Nanobody mutations against a pyridoxamine 5'-phosphate oxidase family protein

The target is a pyridoxamine 5'-phosphate oxidase family protein from Eubacteriales.

Target sequence: MLNESVVKLLKEGMWDLATCADGEPNVVPVAFKDVTEDGKLVVGDVFLETTLNNIKANDGKIAISVYDAQNLEGYQIKGTAQYVTEGEIVDTFKAMVEEMFNGAATAKGALIITPEKVIVTTPGADNKKEI

Starting nanobody, numbered sequentially along its chain: EVQLVESGGGLVQAGGSLRLSCAASGFTFSIYYFGWYRQAPGKQRVVVASISIFSATTYANSVKGRFTISRDNAKNTVYLQMNSLKPEDTAVYYCARSFSESDSEPDSWGQGTQVTVSS

All structures and changes in binding described here are computed predictions, and none has been confirmed by measurement.

Round 1. In CDR2, binder Phe54 rests against target Asp34, Thr36, Val42, Ile89, Thr92 and Phe93, and its backbone hydrogen-bonds to Asp34 and Glu37. What does F54Q do?

Prediction: Computed binding goes down sharply, and the starting design remains the incumbent. The variant has no reliable placement on the target. A flexible, polar amide is probably a poor substitute for an aromatic ring in this largely hydrophobic pocket.

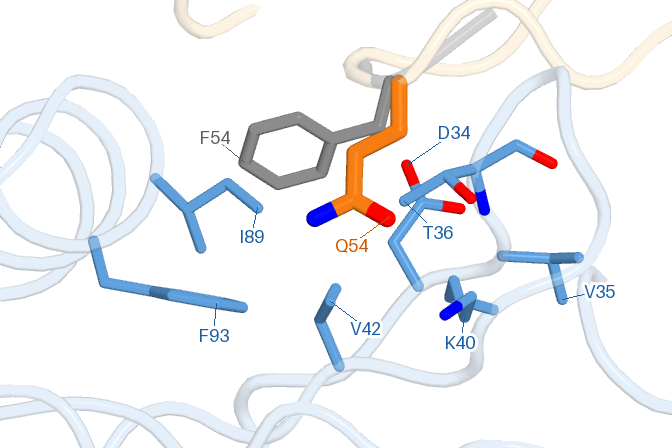
F54Q, with the old side chain in gray, the new one in orange, and target residues including Val42, Ile89 and Phe93 in blue. In every panel, a dashed line is a polar contact in that particular model; the text counts only contacts that most of the models share.

Round 2. Binder Ser52, in CDR2, hydrogen-bonds to target Asp34 and the backbone of Val35. How does S52W fare?

Prediction: It ranks far lower than the incumbent, and no dependable bound structure emerges. Tryptophan removes the hydroxyl and adds a large ring system, which likely cannot fit where serine approaches the target backbone so closely.

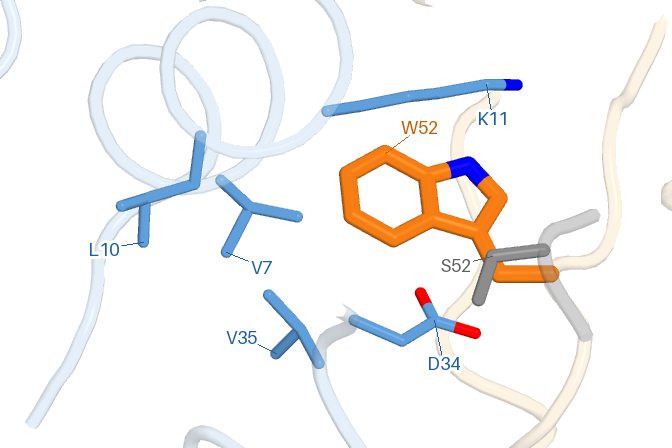
S52W beside target Lys11, Asp34 and Val35.

Round 3. In CDR2, binder Ser55 lies against target Glu37, while binder Thr57 only grazes target Val7 and Lys11. What follows from S55G/T57A?

Prediction: The pair is expected to help, and this design becomes the incumbent. Gly55 brushes target Val35, Thr36 and Glu37, Ala57 is in marginal contact with target Lys11, and binder Ala56 stops packing against that lysine. These contacts do not explain the gain. Glycine may ease the turn of the loop, but neither mutation is tested alone.

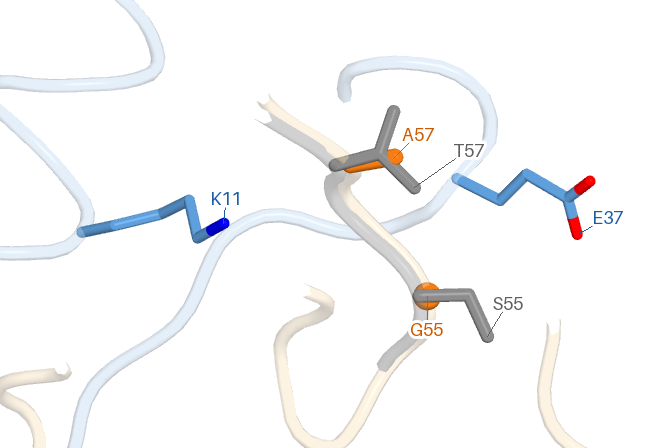
S55G/T57A with target Lys11 and Glu37.

Round 4. Binder Ser30 in CDR1 makes only glancing contact with target Thr92, as binder Ile51 in CDR2 does with target Lys11. What is the effect of S30D/I51L?

Prediction: The variant is predicted to bind much more weakly and is set aside. Both new residues keep the same faint contacts, so the interface offers no clear explanation. The aspartate might be unwelcome near an acidic target helix, or leucine might shift the support beneath CDR2.

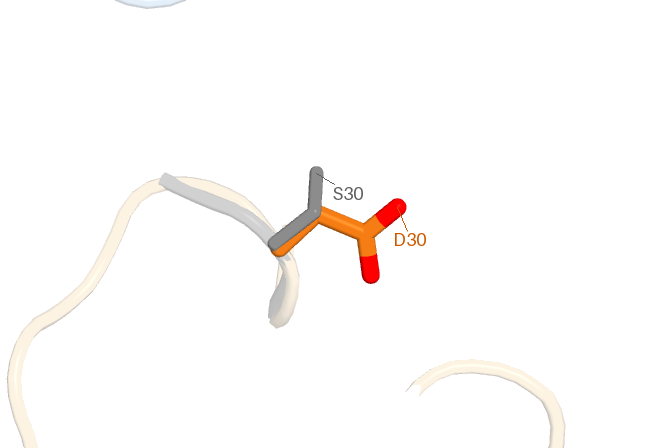
S30D, with no target residue near enough to be drawn.

Round 5. Binder Ile31, in CDR1, leans on Ala95, Met96 and Glu99 of a target helix. How does I31V compare?

Prediction: It ranks lower, so isoleucine stays. Valine still meets target Ala95 and Met96 but no longer packs against Glu99. Being one carbon smaller, it probably covers less of the helix surface.

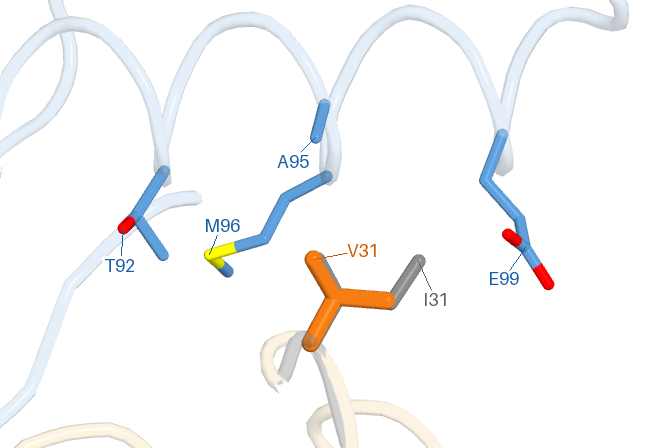
I31V beside target Thr92, Ala95, Met96 and Glu99.

Round 6. The ring of binder Phe54 occupies the pocket lined by target Val42, Ile89 and Phe93. What happens with F54H?

Prediction: The mutation is predicted to destabilize the complex greatly, and the incumbent stands. The variant's position is too uncertain to assign contacts. Histidine is aromatic but smaller and more polar, which suggests that a flat ring alone does not satisfy this pocket.

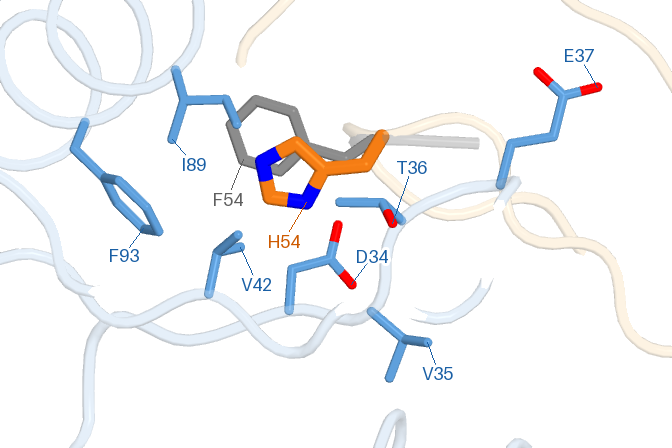
F54H with target Asp34, Val42, Ile89 and Phe93.

Round 7. Binder Ala56, in CDR2, touches target Val35 and hydrogen-bonds through its backbone to target Lys11. What does A56F do?

Prediction: Computed binding goes down steeply, and alanine is retained. The new ring contacts target Val7, Val35 and Thr36, but the backbone bond to Lys11 disappears. Binder Ser50 also loses its backbone bond to that lysine, and binder Thr58 loses its packing against target Lys8. The added bulk seems to disturb a polar network worth more than the new hydrophobic contact.

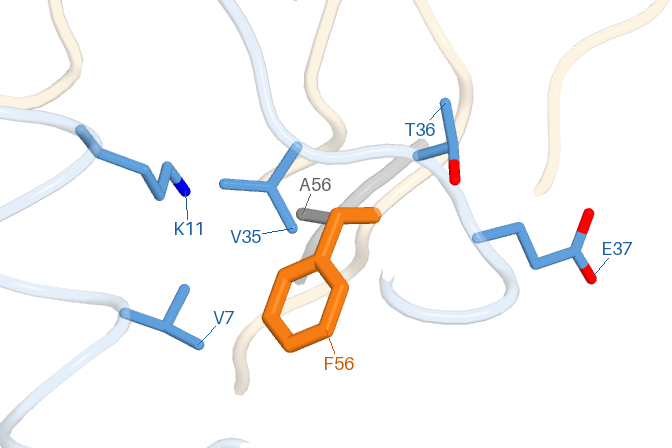
A56F among target Val7, Lys11, Val35 and Thr36.

Round 8. Binder Phe54 spans from target strand residues Thr36 and Val42 to helix residues Ile89, Thr92 and Phe93. Where does F54T rank?

Prediction: It ranks far lower, with no trustworthy binding arrangement, and is dropped. Threonine is short and partly polar, so it presumably leaves much of the space between strands and helix empty.

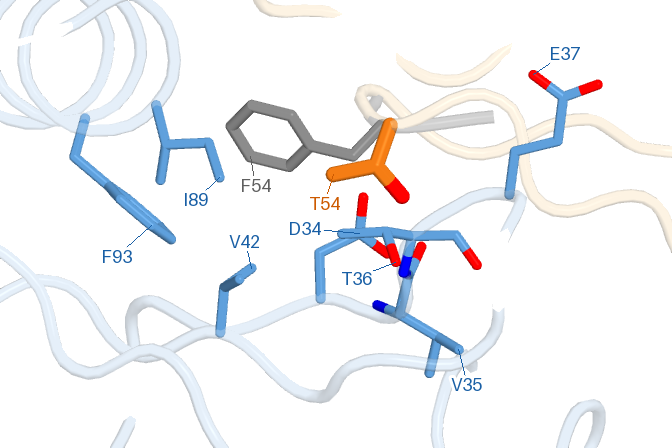
F54T with target Thr36, Val42, Ile89 and Phe93.

Round 9. Binder Ile31 covers target Ala95, Met96 and Glu99. In CDR2, binder Thr58 lies against target Lys8 and Lys11 and hydrogen-bonds to the latter. What comes of I31A/T58H?

Prediction: The pair is expected to hurt badly and is not carried forward. No well-defined complex is obtained. Alanine probably gives up even more helix contact than valine does, and histidine may fit poorly beside the lysines, but their shares of the loss cannot be separated.

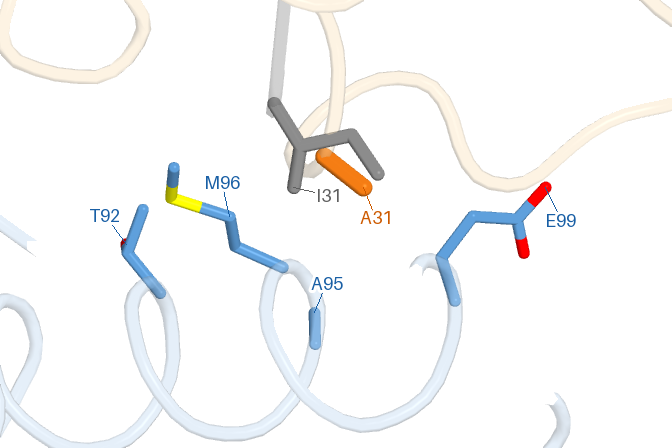
I31A beside target Ala95, Met96 and Glu99.

Round 10. Binder Ile31 and Phe54 both meet the same target helix, the former around Met96 and the latter around Ile89 and Phe93. How does I31Q/F54R affect the complex?

Prediction: It is predicted to destabilize the complex severely, leaving the incumbent in place. The variant cannot be positioned with any certainty. Both mutations put polar groups against hydrophobic surface, and burying the charge of arginine is likely to be costly.

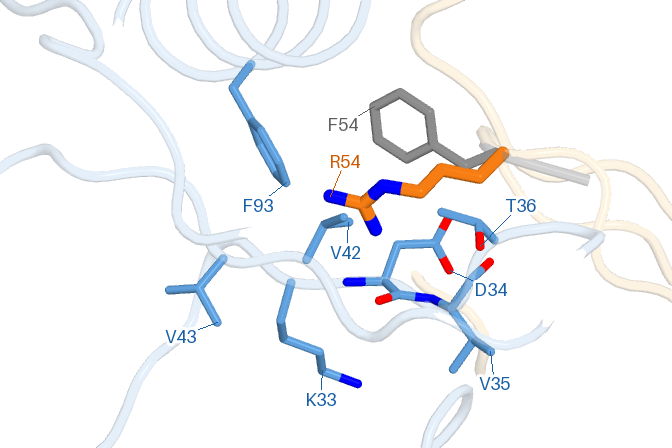
F54R with target Lys33, Asp34, Val42 and Phe93.

Round 11. Binder Phe54 sits among target Val42, Ile89 and Phe93, while binder Ser102 in CDR3 skims target Lys11 and Glu12. What does F54R/S102K do?

Prediction: This design is predicted to bind far more weakly, lacks a credible bound structure and is discarded. It shares F54R with the previous round, which makes arginine in the pocket the likelier cause, although neither round isolates it. Any attraction between the new lysine and target Glu12 appears insufficient to compensate.

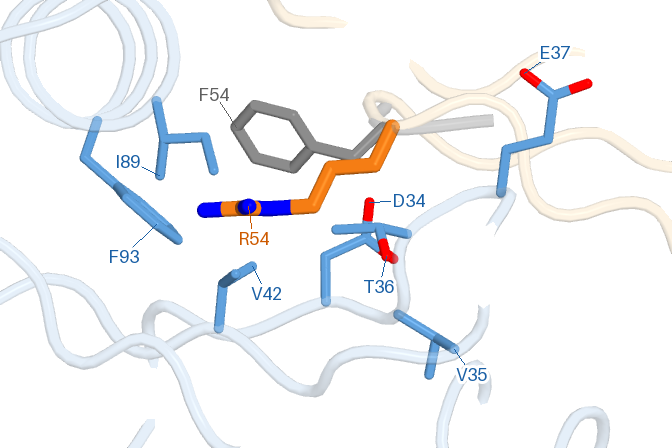
F54R with target Asp34, Glu37, Val42, Ile89 and Phe93.

Round 12. Binder Glu101, in CDR3, has only slight contact with target Lys11, Glu12 and Lys33. What is the result of E101L?

Prediction: Computed binding goes up, and E101L joins S55G/T57A in the incumbent. Leucine settles against target Ala31, Phe32 and Met100. The likely benefit is that a charged side chain with no firm partner gives way to one that can cover a nearby hydrophobic patch.

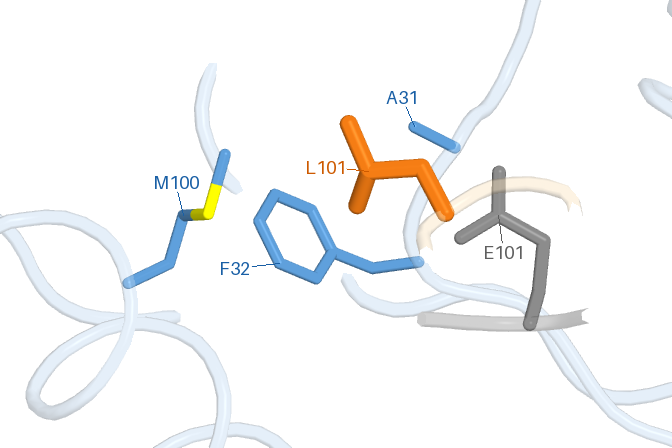
E101L beside target Ala31, Phe32 and Met100.

Round 13. In CDR2, binder Ile53 touches target Met96, and binder Phe54 fills the neighboring pocket. Both hydrogen-bond through their backbones to target Asp34. How does I53M/F54I fare?

Prediction: It ranks far lower than the incumbent, although both bonds to Asp34 survive. Met53 contacts target Asp34, Thr92 and Met96. Ile54 meets target Asp34, Val35, Thr36 and Val42, but loses Ile89, Thr92, Phe93 and the backbone bond to Glu37. Elsewhere, binder Leu101 gains contact with target Met96, and binder Phe99 loses target Met100. Isoleucine appears too short to span the pocket despite being hydrophobic, though methionine may share in the loss.

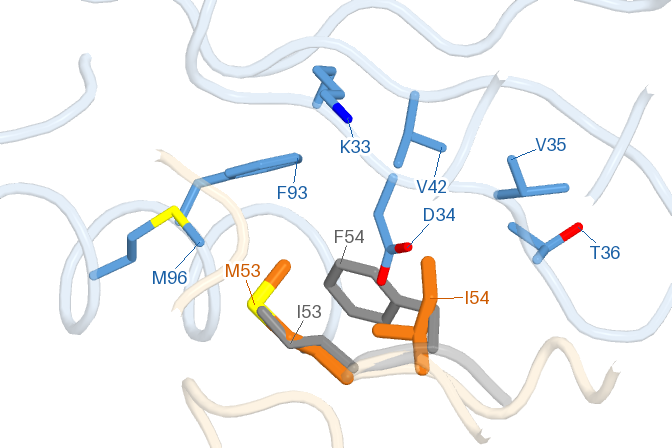
I53M/F54I with target Asp34, Val42, Phe93 and Met96.

Round 14. Binder Phe99, in CDR3, lies on target Met96, Glu99 and Met100. What happens with F99S?

Prediction: The variant is predicted to bind more tightly and becomes the incumbent. Serine makes no lasting contact with the target, and binder Ile53 stops packing against target Met96, but binder Tyr32 gains a hydrogen bond to target Glu99. Removing the ring may give the tyrosine room to reach its partner, so the benefit is probably indirect.

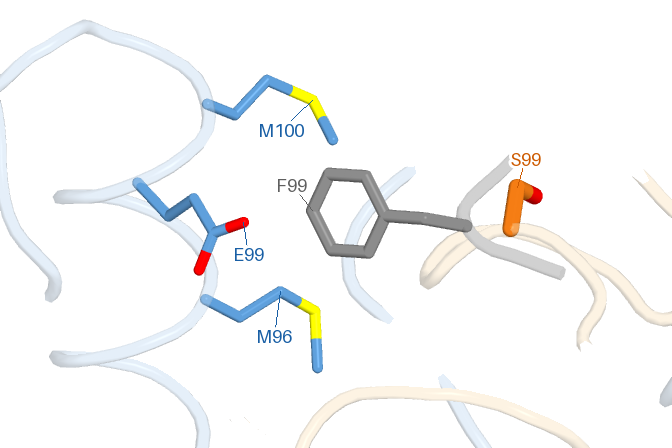
F99S beside target Met96, Glu99 and Met100.

Round 15. Binder Tyr33, in CDR1, rests against target Lys11 and hydrogen-bonds to Asp34. Binder Leu101 contacts target Ala31, Phe32 and Met100, with a backbone hydrogen bond to Lys33. What does Y33D/L101F do?

Prediction: The pair is expected to hurt, and the incumbent is kept. Asp33 has no stable target partner, while Phe101 keeps target Phe32 and Met100 but loses Ala31 and the bond to Lys33. Binder Ile53 regains target Met96, but packing is lost between binder Ser52 and target Lys11, and between binder Thr58 and target Glu4 and Val7. Removing the tyrosine may loosen the region around Lys11, and phenylalanine may fit its patch less well than leucine. Either could account for the result.

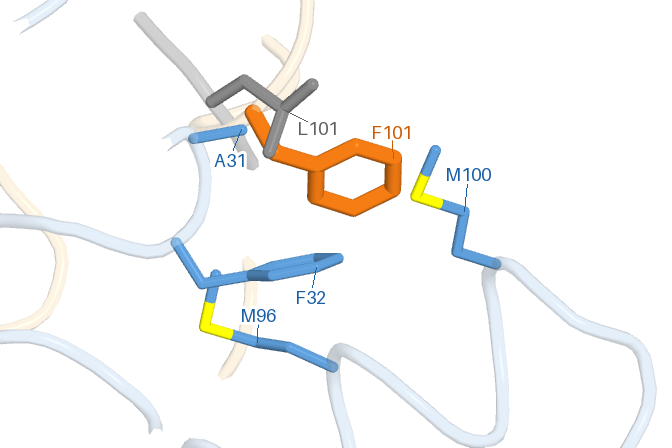
L101F with target Ala31, Phe32, Met96 and Met100.

The best design overall is the one from round 14, carrying S55G/T57A/F99S/E101L. It is predicted to bind far more tightly than the starting nanobody, and its interface is modelled with confidence.

Final sequence: EVQLVESGGGLVQAGGSLRLSCAASGFTFSIYYFGWYRQAPGKQRVVVASISIFGAATYANSVKGRFTISRDNAKNTVYLQMNSLKPEDTAVYYCARSSSLSDSEPDSWGQGTQVTVSS

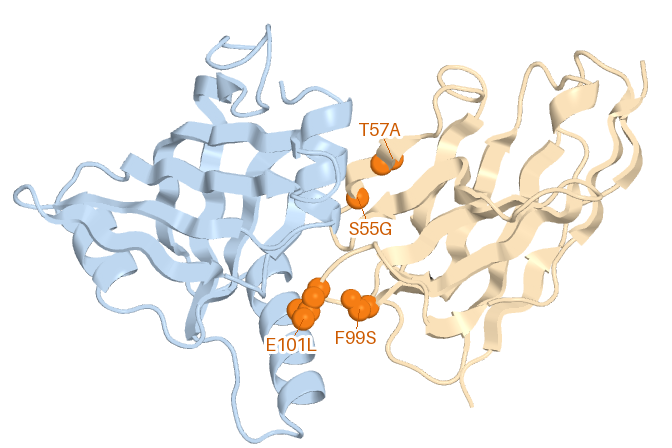
The whole final complex, with the target in pale blue, the binder in pale orange and the side chains that differ from the start as orange spheres.

Against this target, the predictions favor an interface anchored by CDR2. Binder position 54 calls for a large hydrophobic ring reaching target Val42, Ile89 and Phe93, and every tested design without phenylalanine there ranks far lower. Beside it, binder Tyr33, Ser50, Ser52, Thr58 and the backbone of Ala56 form a hydrogen-bond network around target Lys11 and Asp34, with small side chains preferred at positions 52 and 56. Binder Gly55 and Ala57 are favored as a pair.

In the other binder loops, the predictions favor isoleucine at position 31 against the target helix, leucine at 101 on the patch formed by target Ala31, Phe32 and Met100, and a small serine at 99, which may let binder Tyr32 reach target Glu99. They argue against polar, charged or shorter side chains at binder position 54, bulky rings at 52 or 56, trimming position 31, and the combinations S30D/I51L and Y33D/L101F.